The target is a DUF1566 domain-containing protein from Parvibium lacunae.

Target sequence: MKSNKAQFLKENLREGEVYAGIILGNEEPDYHLFLLPGEHTDIQWQSAMDWAKSIGGNLPTQREQSLLFANRKDEFKGSWYWSCETLAKDSSYAWVQGFRSGGQNCCRKNSYGHARAVRRLLVIE

Starting minibinder sequence: MVKVRIEKEAEGVLLVYVKSKKRTATYTAIKDEEGNLVVYDENGEPVFIVMDEKALRGFTEDIFN

Co-folded model of the target and the binder:
Amino acid sequence: MKSNKAQFLKENLREGEVYAGIILGNEEPDYHLFLLPGEHTDIQWQSAMDWAKSIGGNLPTQREQSLLFANRKDEFKGSWYWSCETLAKDSSYAWVQGFRSGGQNCCRKNSYGHARAVRRLLVIE
Amino acid sequence: MVKVRIEKEAEGVLLVYVKSKKRTATYTAIKDEEGNLVVYDENGEPVFIVMDEKALRGFTEDIFN
């Protein structure tokens, strides 16, 4: 017996990607999250943002990183990874996800850290 | 392999000593008005913001692991 998940992945998962699950929208549509292949281990925030877009994705949001930590921790090094979100009170910092600790913290944007990219696919009823 | 020692230097001020196989570092964490810890490197530059002492330990391990 073949599940709807198996068929969905067959149709939508691109080569090298890893499925991470569904993000529930808050007044926005739900969407599937895919982790793209490729990473940087020594990159500043703006360069990471630009790189992620150049490969067809984006840096993850904090919520997306929480899902990635819960479902796909094994796809990350035990270090910290840039998100696309800046600190509201001081834009010289951006939010990061620790993939060993599980915590979310802020780093100065000129720091060198890890990056991986995601892409999104809307859930269609 | 990463060893983190945190010392209370004064009220709202913590010293963080980190030793890994590759390097050592010292940070100073200072509590802000909101209760977060702003972490400064050995040059006095702010580098991280963490929520509390538990986050300070965990994040330091993330940096050095």

None of these binders has been made or assayed, so every structure and binding effect is a prediction.

## V50K

Can lysine stand in for valine in the binder's fifth strand? V50K makes predicted affinity far lower than that of the parent, here the starting design. V50 rests against target N105, whereas the mutant cannot be placed reliably on the target. A long, charged side chain probably fits poorly where a compact one sat.

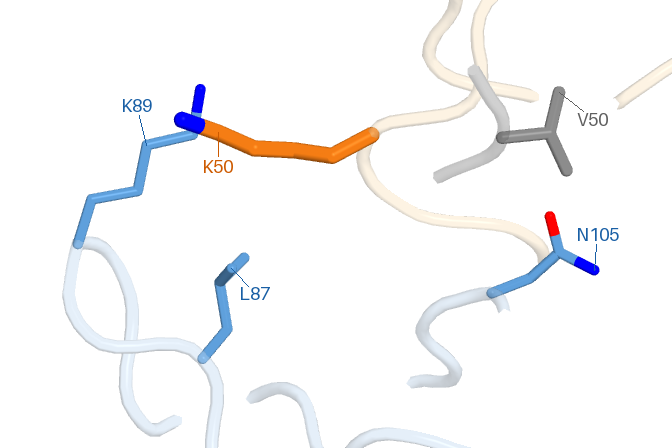
V50K is overlaid on the parent's pose, with the old side chain gray, the new one orange, and target L87, K89 and N105 blue. In every panel, a dashed line is a polar contact in that particular model; the text counts only contacts that most of the models share.

## V38I + M51L

What about two conservative replacements, V38I + M51L? The modelled interaction gets weaker. Before and after, binder position 38 in the fourth strand only grazes target Y93, and loop position 51 grazes target N105. These contacts do not explain the loss.

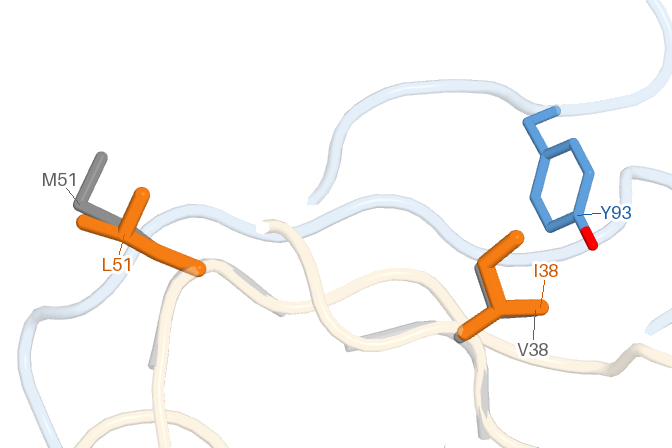
V38I + M51L is shown with target Y93.

## F59K

How does the binder's helix take F59K? The replacement is predicted to destabilize the complex severely. F59 lies against target W80, V96, N105 and C107, and with lysine no dependable binding arrangement emerges. This largely nonpolar patch presumably offers little compensation for burying a charge.

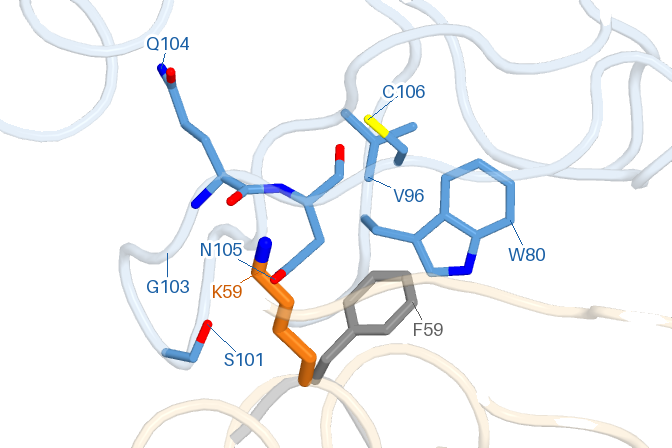
F59K is overlaid on the parent's pose, among target residues including W80, V96 and N105.

## F59L + D62T

What if position 59 stays hydrophobic, in F59L + D62T? This mutant is far inferior by the score, and its placement is uncertain. Leucine lacks the broad aromatic face, and threonine removes the carboxylate of a residue that hydrogen-bonds to target R100 and S101. Either loss could be responsible.

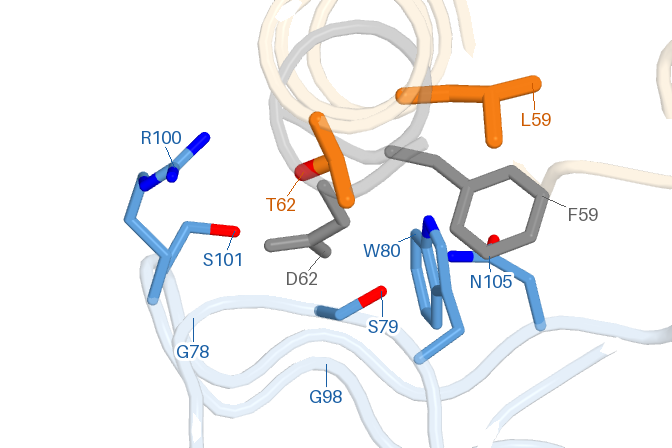
F59L + D62T appears with target residues including W80, R100, S101 and N105.

## I63M

Does I63M, farther along the helix, make a difference? Predicted affinity is higher. Isoleucine only brushes target W80, while methionine settles against it, plausibly because its longer, flexible side chain reaches the ring more easily. This mutant becomes the parent.

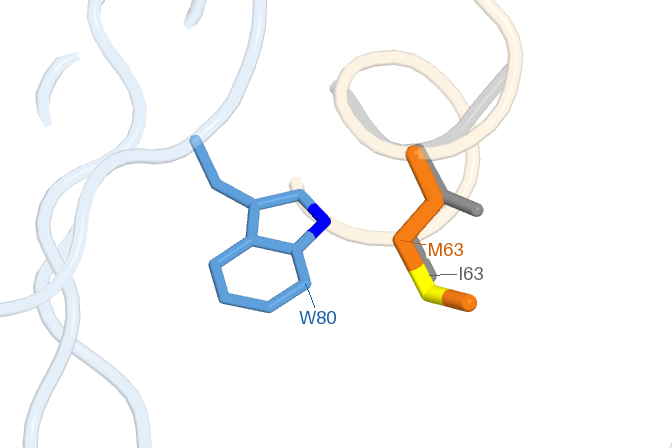
I63M is shown beside target W80.

## G58D + D62E

What comes of adding one acid to the helix and lengthening another, with G58D + D62E? The modelled interaction gets stronger, and both replacements are carried forward. Binder G58 makes a backbone hydrogen bond to target R100, whereas D58 leans on target S101.

Binder E62 gives up aspartate's salt bridge to target R100 and backbone hydrogen bond to S79. It lies along target S79, G98 and R100, bonds to the R100 backbone and keeps the bonds to S101. A closer fit to this loop may help, as may a helix stiffened by losing glycine, but this mutant cannot separate the two.

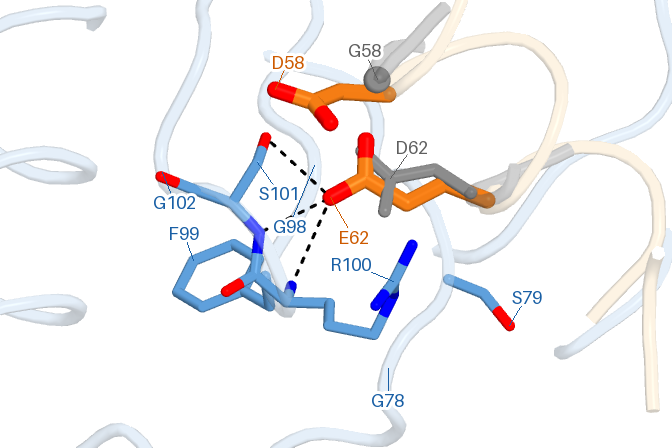
G58D + D62E is shown with target residues including S79, G98, R100 and S101.

## V47H + N65Q

How do a strand and a tail replacement, V47H + N65Q, fare together? Predicted affinity is about the same, so the parent stays. Binder position 47 pairs with target R108 backbone to backbone, which histidine does too. At the binder's end, Q65 loses a hydrogen bond to target G78 but touches both G78 and S79.

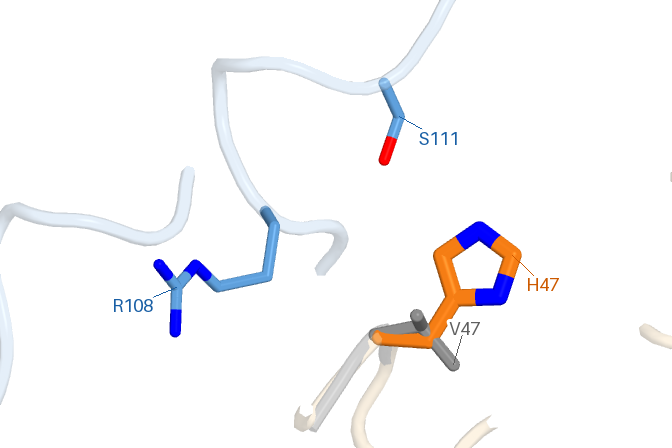
V47H is shown with target R108 and S111.

## E62D + M63I

What happens when E62D + M63I restores two starting residues? The modelled interaction is essentially unchanged, and the parent keeps E62 and M63. Binder D62 regains its salt bridge to target R100, I63 now sits against target W80, and D58 adds a backbone hydrogen bond to target R100.

This mutant differs from the start only by G58D, which suggests that D58 can deliver much of the predicted gain alone. Methionine's earlier advantage may depend on its neighbours.

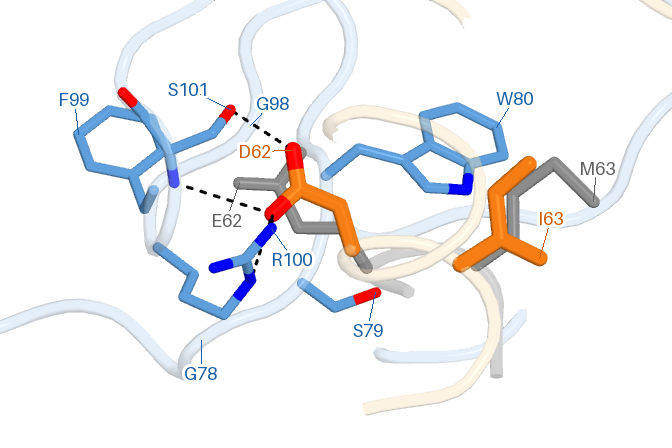
E62D + M63I appears with target residues including S79, W80, R100 and S101.

## F48L + E61A

Can the binder manage with the smaller side chains of F48L + E61A? Predicted affinity is much lower. In the fifth strand, F48 presses on target C107, while L48 only skims target Y93, N105, C106 and C107. In the helix, alanine gives up the packing and salt bridge that E61 makes with target R100. Either could account for the drop.

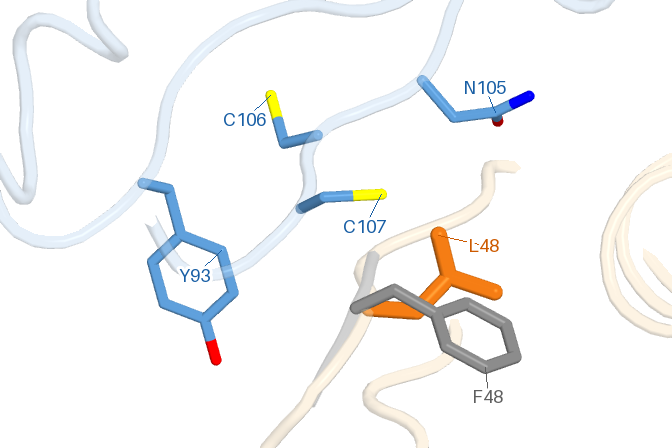
F48L is shown with target Y93, N105, C106 and C107.

## F48L + E62Q

And with a different partner, as F48L + E62Q? The modelled interaction again gets far weaker. Binder L48 makes the same glancing contacts. The uncharged Q62 still hydrogen-bonds to the target loop, at F99, R100 and S101, though binder D58 loses its contact with S101. Suspicion falls on the shared F48L, but it is never tried alone.

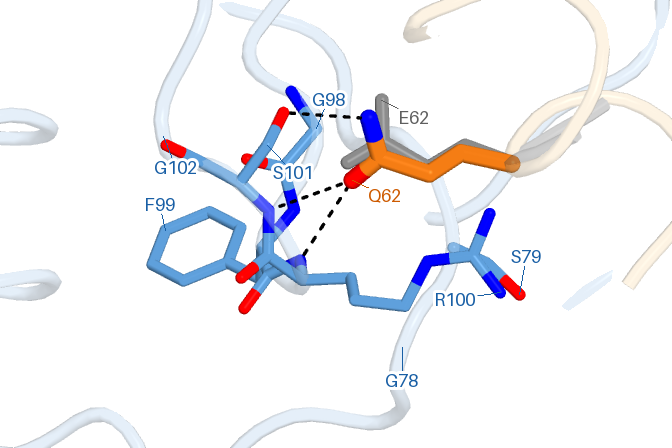
E62Q is shown with target residues including G98, F99, R100 and S101.

## D58N + F59Y

What do an amide and a hydroxyl do to the helix in D58N + F59Y? They are predicted to destabilize the complex greatly. Yet binder N58 still meets target S101, and Y59 still covers target W80, V96, N105 and C107, so the contacts offer no explanation. Burying the hydroxyl or losing the negative charge might be costly.

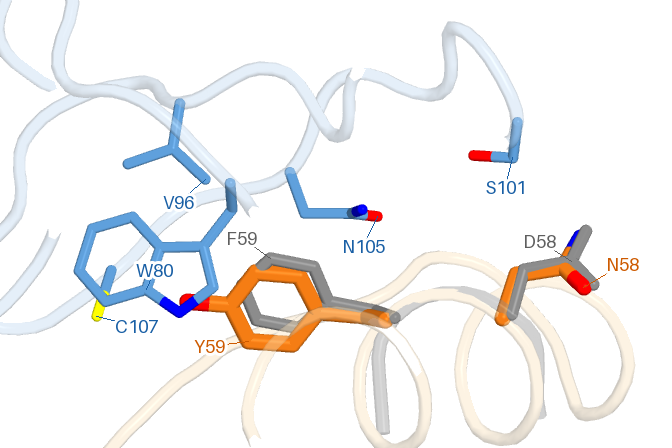
D58N + F59Y appears with target W80, V96, S101, N105 and C107.

## E61F + N65A

Suppose two polar residues turn nonpolar: where does E61F + N65A land? It is level with the parent by the score. Binder F61 loses the salt bridge but stays against target R100, and A65 makes only faint contact with target G78 and S79. The salt bridge thus seems dispensable, at least when a large side chain preserves the packing.

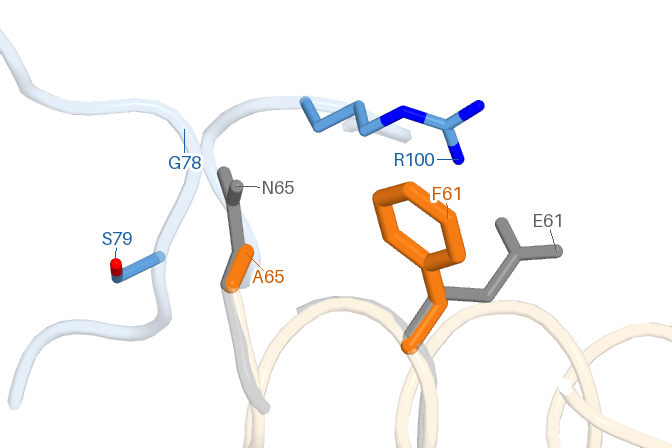
E61F + N65A is shown with target G78, S79 and R100.

## P46V + V50S

How does the fifth strand respond to P46V + V50S, one replacement at either end? Predicted affinity falls sharply. Binder V46 contacts target Y93 in place of proline's backbone bond to R108, and S50 hydrogen-bonds to target N105 where valine packed.

Binder E34, V47 and F48 lose their holds on target K89, R108 and C107, respectively. Meanwhile binder M51 picks up target W95 and Q104, and binder A55 meets target G103. The binder appears to shift, with new contacts that fail to repay the old.

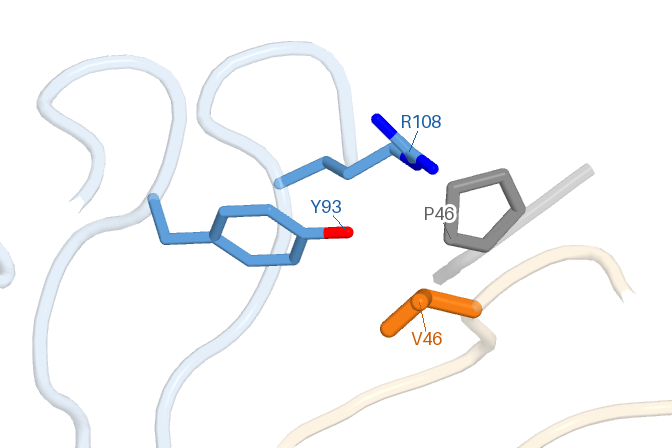
P46V is shown with target Y93 and R108.

## N65Q

What does N65Q do by itself? The modelled interaction holds steady. Glutamine again trades the hydrogen bond to the target's G78 backbone for contact spanning G78 and S79. This implies that V47H, its earlier partner, is also roughly neutral.

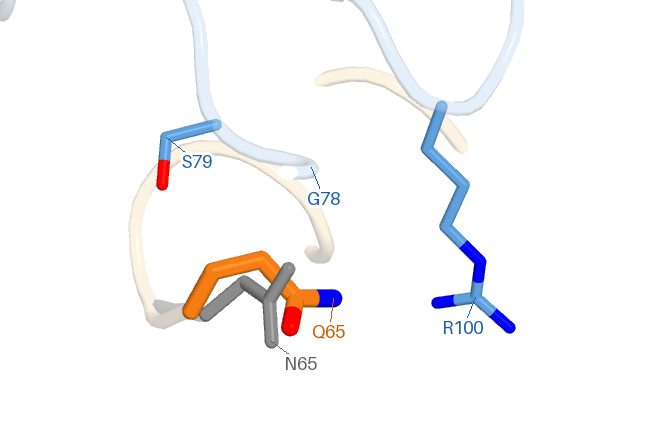
N65Q is shown with target G78, S79 and R100.

## E34P + N65M

Do two loop replacements, E34P + N65M, move the balance? Predicted affinity hardly changes. Proline forfeits binder E34's salt bridge to target K89, and M65 lies against target R100 instead of G78. Binder D32 also pairs with K89, which may make E34 expendable.

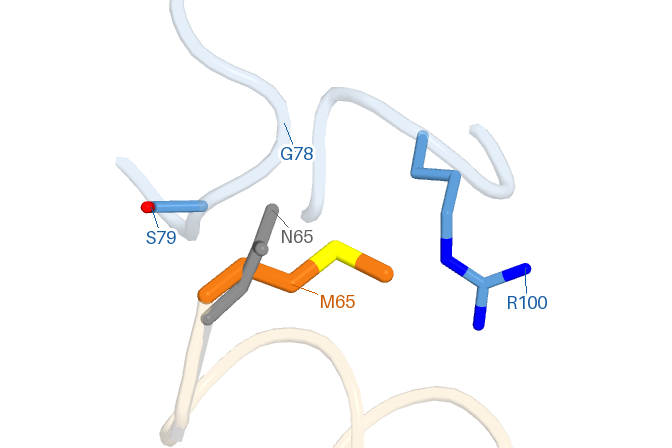
N65M is shown with target G78, S79 and R100.

## N43K

Does a positive charge in a binder loop, N43K, matter? The mutant and the parent are comparable by the score. Neither side chain keeps a lasting contact with the target, so the charge probably has little to act on.

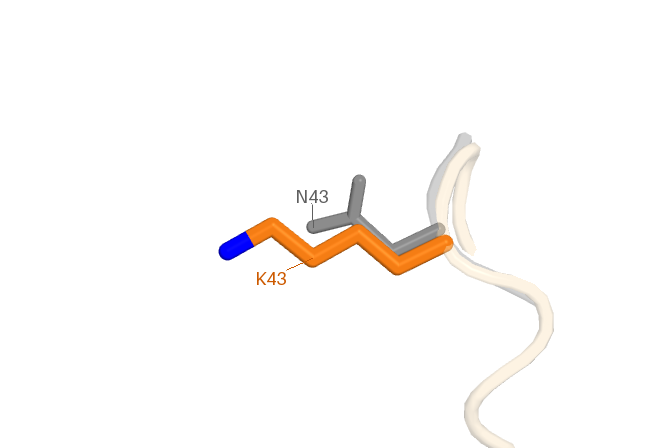
N43K is shown, with no target residue near enough to draw.

## D52N

What about removing a negative charge just before the helix, with D52N? The predicted stability of the complex stays much the same. Neither aspartate nor asparagine engages the target consistently from this loop.

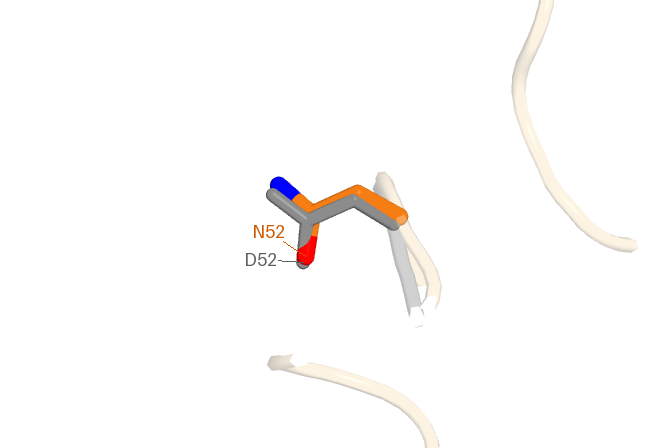
D52N is shown, with no target residue in drawing range.

## What the predictions favor

The best design overall is G58D + D62E + I63M, with a confidently modelled interface and far higher predicted affinity than the start.

Final sequence: MVKVRIEKEAEGVLLVYVKSKKRTATYTAIKDEEGNLVVYDENGEPVFIVMDEKALRDFTEEMFN

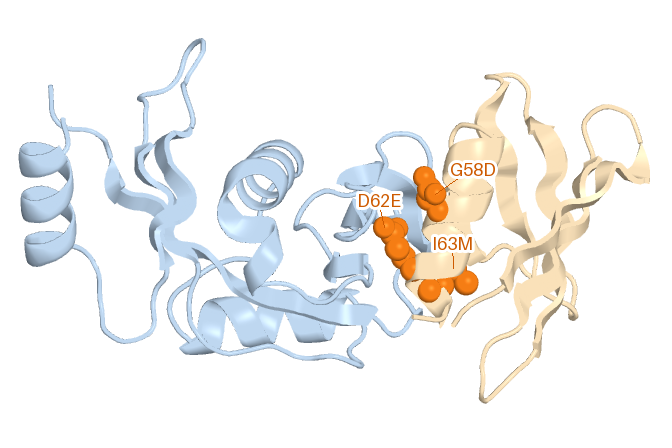
The final complex has the target in pale blue, the binder in pale orange, and the side chains that differ from the start as orange spheres.

So what does this target want? The predictions favor a binder strand whose backbone pairs with target R108 and C106 through positions 47 and 49. Around those bonds, they favor keeping binder P46, aromatic F48 against target C107, hydrophobic I49 against target Y93 and compact V50 against target N105.

In the binder's helix, they favor phenylalanine at 59 on the target patch around W80 and V96, and aspartate at 58 beside target S101. With D58 present, an acid at 62 bonding to the target's R100 and S101 and a hydrophobic residue at 63 on W80 serve about equally as E62 with M63 or D62 with I63.

Binder positions 34, 43, 47, 52 and 65 tolerate the replacements tried, and 61 accepts phenylalanine. The predictions argue most directly against lysine at 50 or 59. On the evidence of paired replacements, they also discourage V38I + M51L and, more strongly, leucine at 48, leucine or tyrosine at 59, and disturbing both ends of the pairing strand.